Researcher: The target is a DUF1330 domain-containing protein from Reichenbachiella sp., or possibly one domain of it.

Target sequence: MEKVILVVLATINPLEKEAANHYMTQANEMFKSVGAKPLYKYPLEKQFIGKLNIQMTAAIEFPNQKSFDAVFESEAYQQLIPDREKGFSFLNAYISKPAAK

Starting minibinder: SRPMTPEEIREYLRWMAILFLPFMGDMLEDEEEAVRQFRRFLRAYGITDPDEVELGVEILRERLAQ

Folding the sequences together gives this model.
Amino acid sequence: MEKVILVVLATINPLEKEAANHYMTQANEMFKSVGAKPLYKYPLEKQFIGKLNIQMTAAIEFPNQKSFDAVFESEAYQQLIPDREKGFSFLNAYISKPAAK
Amino acid sequence: SRPMTPEEIREYLRWMAILFLPFMGDMLEDEEEAVRQFRRFLRAYGITDPDEVELGVEILRERLAQ
Repeated sequence: MEKVILVVLATINPLEKEAANHYMTQANEMFKSVGAKPLYKYPLEKQFIGKLNIQMTAAIEFPNQKSFDAVFESEAYQQLIPDREKGFSFLNAYISKPAAK
Repeated sequence: SRPMTPEEIREYLRWMAILFLPFMGDMLEDEEEAVRQFRRFLRAYGITDPDEVELGVEILRERLAQ
């Protein structure tokens, strides 16, 4: 089954540090529970081109679409959405696939 | 707008260490790699004053020792 790549660009809301911490802690546990693993995580030290103030990036690999859906369609994840919305002043997430042979 | 007190700076750096770990923790092989990446994390958030950076690193090391 083909792996699914989640690419995230984010900036923490400095006024909602507890929400950001709770979201990241709980989301990481859910990702680990389905066998997802980080491919990369980087602080973004300096903006080179563009206008968005992005301070963090990550890519997370899920074993398959089913494992991805099991997390993001779960009631447990839905309950985290308020913390995600409060804890991050910016968060975009993108779905991609590994390069084929 | 007023400058942050030393206590406010320390509390801000404490939160940076708290947030760093769920962000980067699963990518870190050891404490020295954690420190290297944490310096980059602080820089990403505009913390570049050497005294503040080293205070932040001290806080991170204390948290990792727990």

How does this design sit?

Modeller: Two binder helices make the contacts. On the first, Y12, W15, L19 and P22 follow the target's helical surface from K17 to N28, while F23, M24, D26 and M27 gather around target K41 on a strand. On the second, R40 and R43 form salt bridges with target E45, F41 rests on target P43 and M56, and Y45 meets target I12 and Q55. These structures and all effects on binding are computed, not measured, and may be mistaken.

Researcher: What happens with F23M and F41R?

Modeller: The pair is predicted to be tolerated, ranking about level with the start, which stays the best design so far. Methionine keeps F23's contacts with target P43 and M56 but loses K41 and Y42. R41 only grazes the target. Apparently these two aromatic rings are not indispensable.

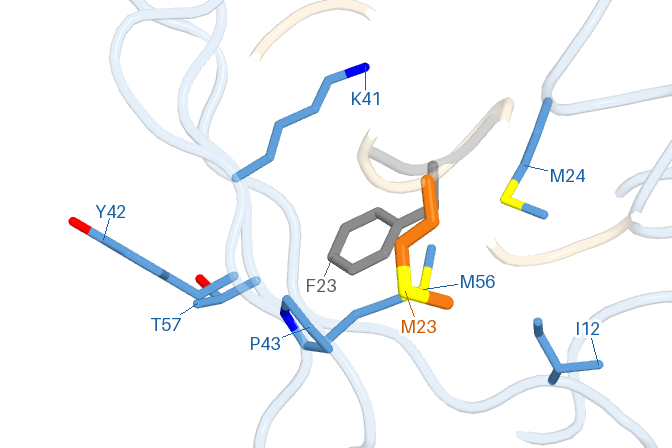
F23M near target K41, Y42, P43 and M56, with the old side chain gray, the new one orange and target residues blue. The close-ups each come from a single predicted structure, whose polar contacts are dashed; the text follows the consensus of the predictions, so the two can differ.

Researcher: And L19I with P22M?

Modeller: This mutant ranks worse. L19 touches target I12, K17, A20, N21 and M24, whereas isoleucine, branching closer to the backbone, misses A20 and N21. M22 reaches target T25 but loses the backbone hydrogen bond to N28. Either loss could matter.

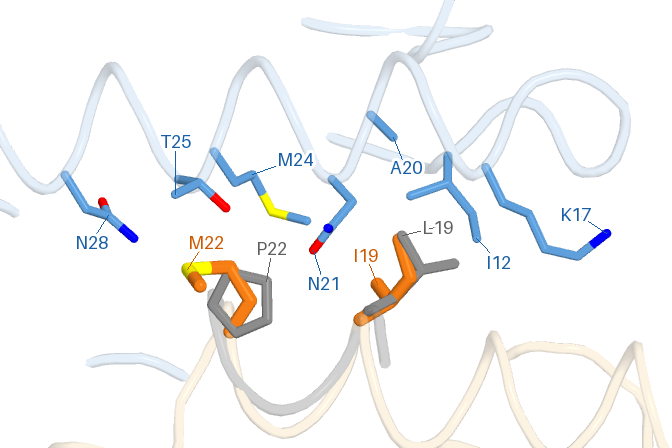
L19I and P22M with target I12, K17, A20, N21, M24, T25 and N28.

Researcher: What about L19F and Y45N?

Modeller: It is a far poorer predicted binder. No reliable placement emerges, so there are no new contacts to read. Phenylalanine may crowd the leucine's site, or the short, polar asparagine may fail to cover target I12 as tyrosine does.

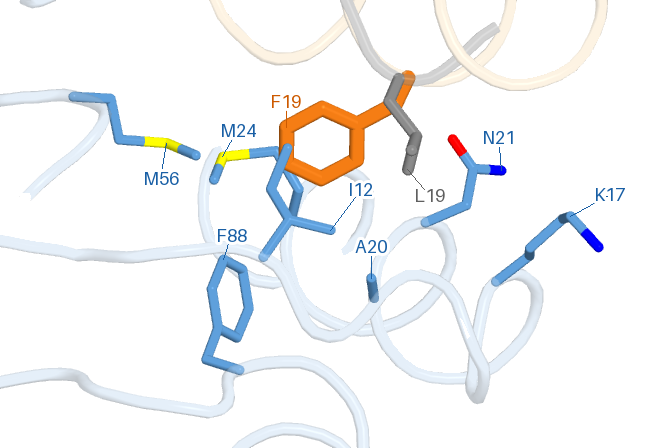
L19F with target I12, K17, A20, N21 and M24.

Researcher: How do I18P and Y45M fare?

Modeller: They rank far worse, and the binder's position is again uncertain. I18 only brushes target N21, but proline lacks the amide hydrogen that a helix uses and could distort it. Methionine cannot supply Y45's hydroxyl bond to target Q55. This pairing cannot separate the two effects.

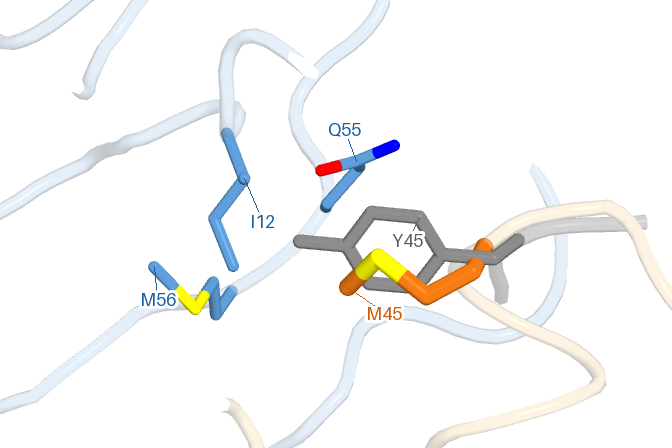
Y45M with target I12, Q55 and M56.

Researcher: What do R40S and Y45F do?

Modeller: The modelled interface improves greatly, making this the best design so far, and both mutations carry forward. Serine replaces the salt bridge to target E45 with a hydrogen bond. F45 still lies against target I12 and Q55, without the hydroxyl bond, and binder A44 gains target L44. A shorter residue at 40 might let the helix settle, or a less polar ring might suit I12, but neither mutation can claim the gain alone.

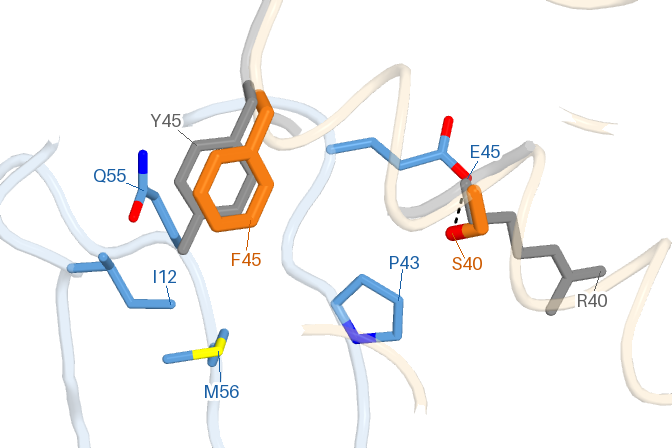
Y45F and R40S with target I12, P43, E45, Q55 and M56.

Researcher: From there, what about F23W and A44S?

Modeller: That is predicted to be very damaging. Tryptophan keeps the backbone bond to target K41 but trades Y42 and P43 for M24, T57 and A58, suggesting that the larger ring must sit differently. S44 touches target P43 and L44 as alanine does, though its hydroxyl may be unwelcome beside those nonpolar residues.

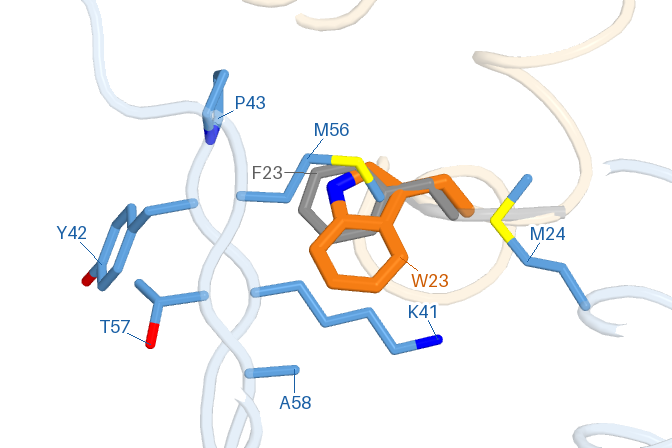
F23W with target M24, K41, Y42, P43, M56, T57 and A58.

Researcher: And L19P with M24L?

Modeller: The mutant ranks far worse, with no dependable bound arrangement. Proline removes the leucine that spans the target's helical surface and may also bend the binder's helix. That seems the likelier cause, although leucine at binder position 24 could also disturb the packing on target K41.

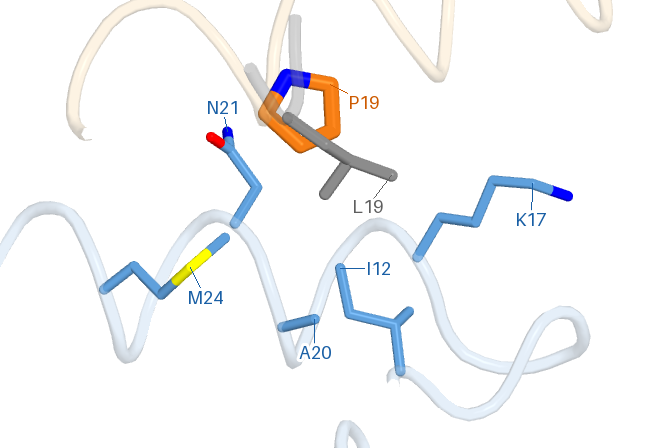
L19P, laid onto the earlier design's pose, with target I12, K17, A20, N21 and M24.

Researcher: What comes of W15E and I18P?

Modeller: The modelled interface deteriorates. E15 forms a salt bridge with target K17 but gives up tryptophan's contact with E18. P18 makes a backbone hydrogen bond to target N21, while binder L19 loses A20 and N21. The new polar bonds seemingly fail to repay the lost packing or possible helix strain.

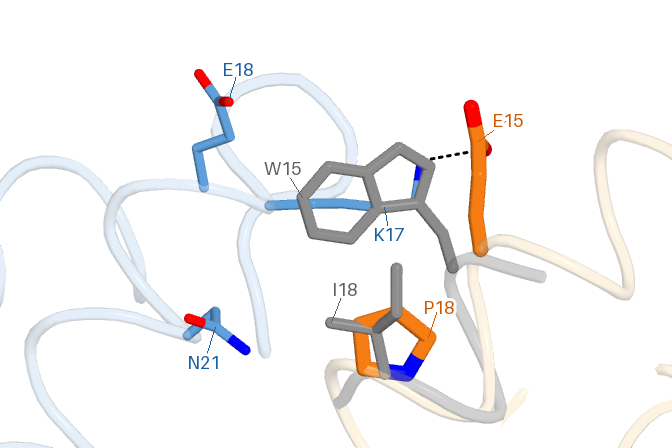
W15E and I18P with target K17, E18 and N21.

Researcher: How about F23I and S40Y?

Modeller: This is a much poorer predicted binder. Isoleucine keeps the backbone bond to target K41 and touches M24 and M56, but no longer covers Y42 and P43. Y40 loses serine's hydrogen bond to target E45 and finds no lasting partner. Both helices give up contacts, so either mutation may be responsible.

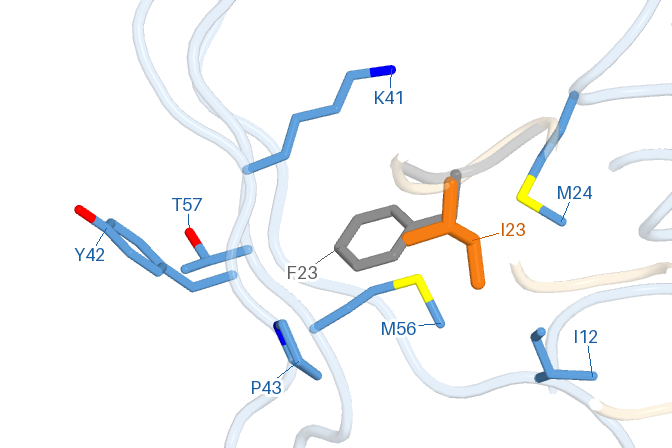
F23I with target M24, K41, Y42, P43 and M56.

Researcher: What about L19M and Q37L?

Modeller: They rank far worse. Methionine retains only target I12 and K17 from leucine's contacts, while position 37 just skims target P43 either way. The visible loss is at 19, which suggests that leucine's shape matters beyond its being hydrophobic, though Q37L could affect the fold.

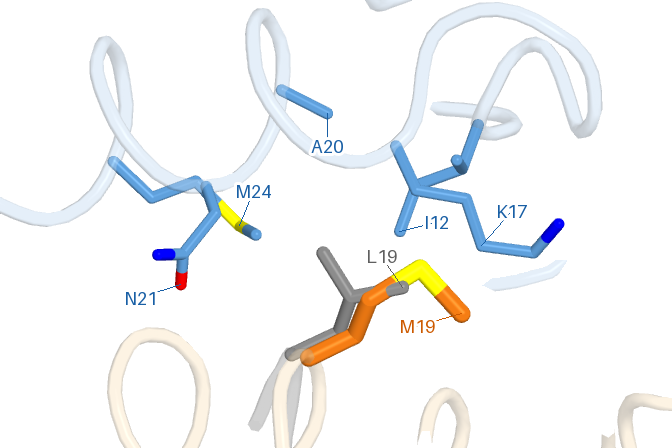
L19M with target I12, K17, A20, N21 and M24.

Researcher: And Y12E with P22D?

Modeller: This mutant is a better predicted binder and becomes the best design so far, carrying both mutations forward. D22 keeps the contact with target M24 and the backbone bond to N28, adds a hydrogen bond to N21, and reaches T25. E12 loses tyrosine's packing on target K17 and has no consistent contact here. The gain could reflect the added contacts, relief from a helical proline, or the negative charge near K17.

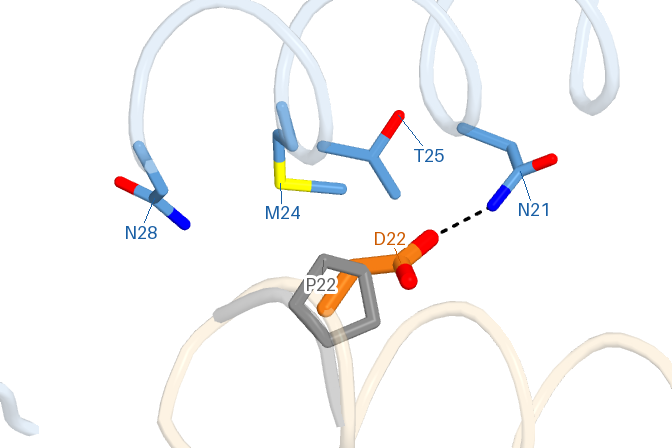
P22D with target N21, M24, T25 and N28.

Researcher: What follows from D22A and F45M?

Modeller: The pair is predicted to be advantageous, so both stay in the new best design so far. A22 drops target N21 and T25 but keeps M24 and the backbone bond to N28. M45 touches target I12 and Q55, losing M56, which F45 reaches in the preceding design. Contacts alone do not explain the gain, though both new residues favor helices. Since M45 is accommodated here, the earlier I18P and Y45M result may owe more to the proline.

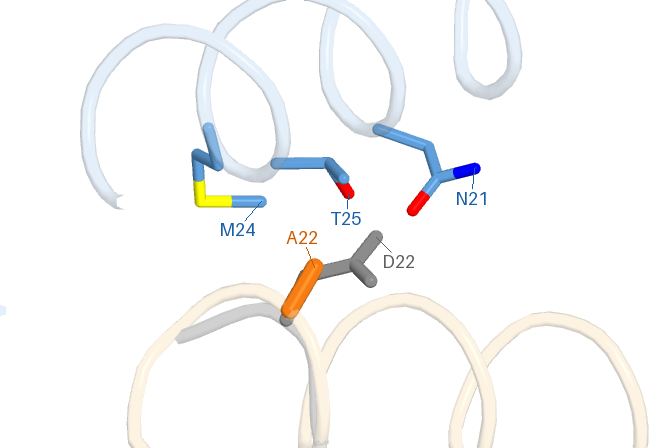
D22A with target N21, M24 and T25.

Researcher: How do E12D and A44H compare?

Modeller: The modelled interface deteriorates sharply. In the best design so far E12 now forms a salt bridge with target K17, and aspartate preserves it. H44 adds hydrogen bonds to target N53 and the backbone of L44, E45 and I54, but binder S40 loses target E45. Despite its extra bonds, histidine may be too bulky for the space alanine occupies.

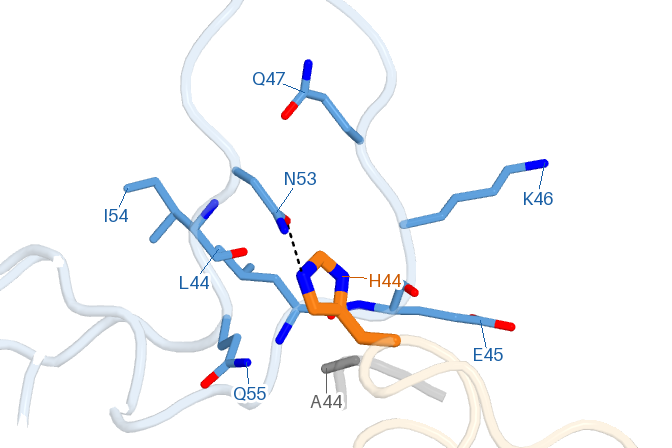
A44H with target L44, E45, N53, I54 and Q55.

Researcher: What about L19K and F41I?

Modeller: They are predicted to be highly damaging. Lysine keeps only target I12, losing K17, A20 and N21, and brings a positive charge to a partly nonpolar site beside another lysine. I41 scarcely reaches target P43, where phenylalanine makes proper contact. Since F41R is tolerated in an earlier pairing, I suspect position 19 more.

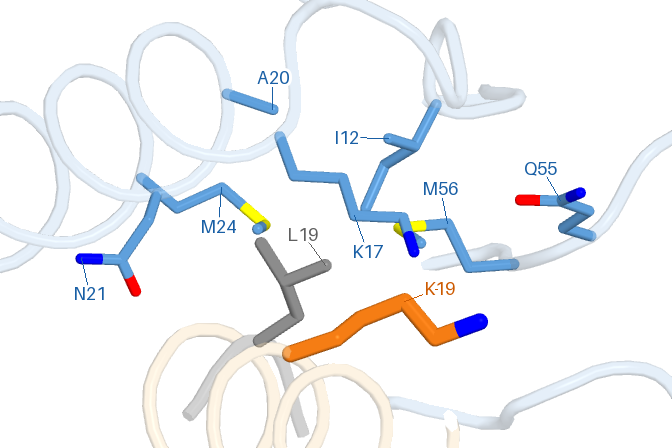
L19K with target I12, K17, A20, N21 and M24.

Researcher: And M24P with S40Y?

Modeller: This mutant ranks far worse. Binder M24 lies against target K41 and P43, whereas proline makes only glancing contacts, and binder D26 loses its salt bridge to K41. Y40 touches target P43 and E45 without serine's hydrogen bond. A distorted first helix and an oversized residue at 40 are both plausible causes.

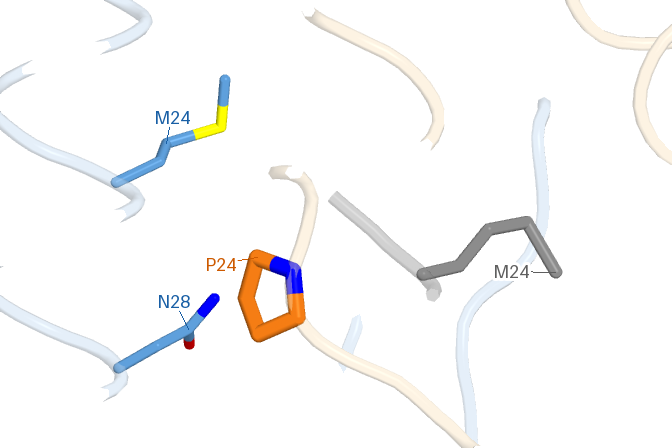
Binder M24P with target M24 and N28, the old binder laid onto the new pose.

Researcher: What do A22L and M27P do?

Modeller: They give a far poorer predicted binder. Leucine keeps alanine's contacts and adds target N21 and T25. P27, however, loses methionine's hold on target P38, Y40 and K41. That loss, perhaps with a disturbed backbone, is the more evident explanation.

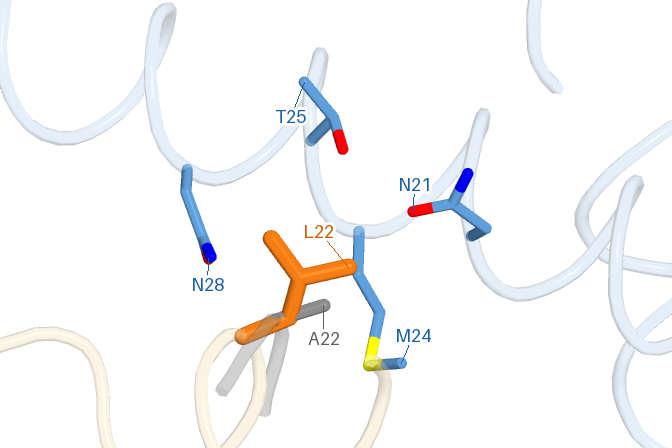
A22L with target N21, M24, T25 and N28.

Researcher: How about W15Y and F41Q?

Modeller: The mutant ranks worse. Y15 touches target K17, E18 and N21 just as tryptophan does, and Q41 still meets target P43. Binder M16, I18 and A44 each lose a contact. Smaller or more polar side chains may pack less well, but the contacts at the mutated positions do not show why.

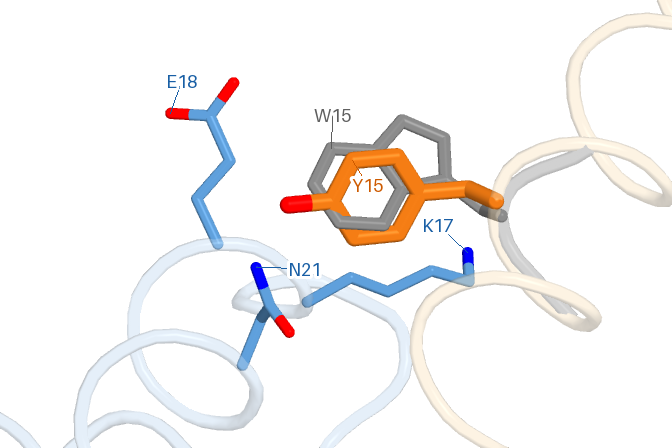
W15Y with target K17, E18 and N21.

Researcher: What happens with A22D and D26Q?

Modeller: The modelled interface deteriorates. D22 regains its hydrogen bond to target N21, but neutral Q26 loses the salt bridge to target K41 and only brushes K32. Aspartate at 22 appears in an earlier improvement, so the lost charge pair is a reasonable suspect, though alanine may also suit 22 better.

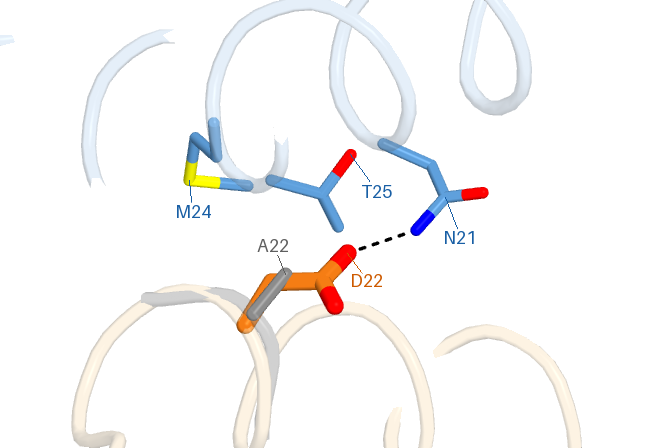
A22D with target N21, M24 and T25.

Researcher: And Q37Y with F41Q?

Modeller: That is predicted to be severely damaging. Tyrosine extends a marginal contact with target P43 into packing on Y42 and P43, and Q41 still touches P43. Binder M16, I18 and F23 each lose a contact, so the new ring might shift the binder. The contacts leave the size of the drop unexplained.

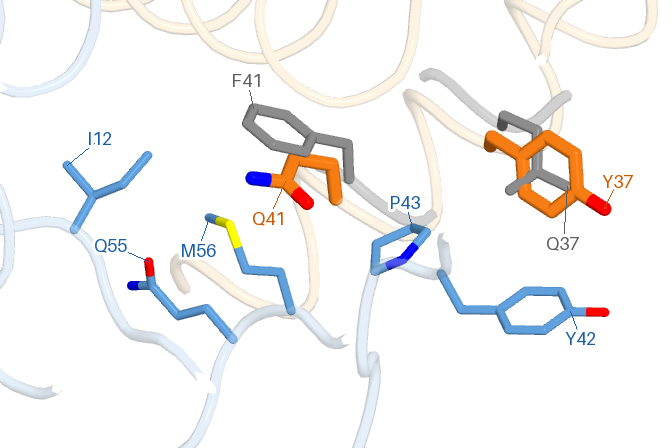
F41Q and Q37Y with target Y42, P43, Q55 and M56.

Researcher: Which design comes out best overall?

Modeller: The one carrying Y12E, P22A, R40S and Y45M. It ranks far better than the start, and its interface is predicted with confidence.

Final sequence: SRPMTPEEIREELRWMAILFLAFMGDMLEDEEEAVRQFRSFLRAMGITDPDEVELGVEILRERLAQ

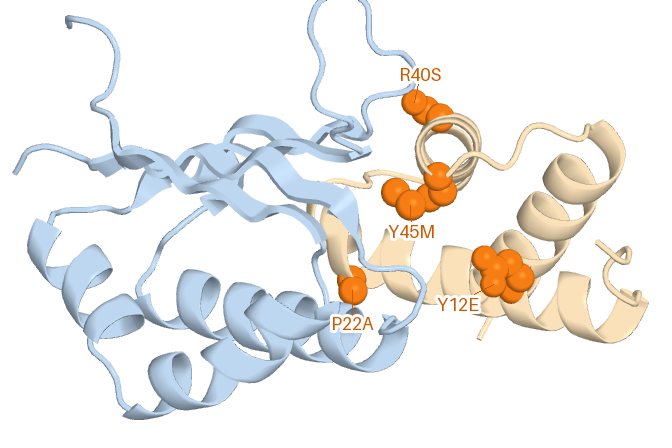
The final complex, with the target pale blue, the binder pale orange and side chains that differ from the start as orange spheres.

Researcher: So what does this target want from a binder?

Modeller: Every mutant changes two residues, so single-position preferences are inferences. On the first helix, the predictions favor leucine at 19 against target I12, K17, A20 and N21, since every mutant replacing it ranks worse. They also favor tryptophan at 15, glutamate at 12 near target K17, and alanine at 22 with its backbone bonded to target N28. Around target K41, they favor phenylalanine at 23, methionines at 24 and 27, and aspartate at 26. Methionine at 23 is tolerated in one pairing.

On the second helix, the predictions favor serine at 40 and arginine at 43 facing target E45, alanine at 44, and a nonpolar methionine or phenylalanine at 45 against target I12 and Q55. Phenylalanine at 41 covers target P43, though it may be replaceable. They disfavor new prolines in the first helix, tryptophan or isoleucine at 23, and bulky rings at 37, 40 or 44, even where those add contacts.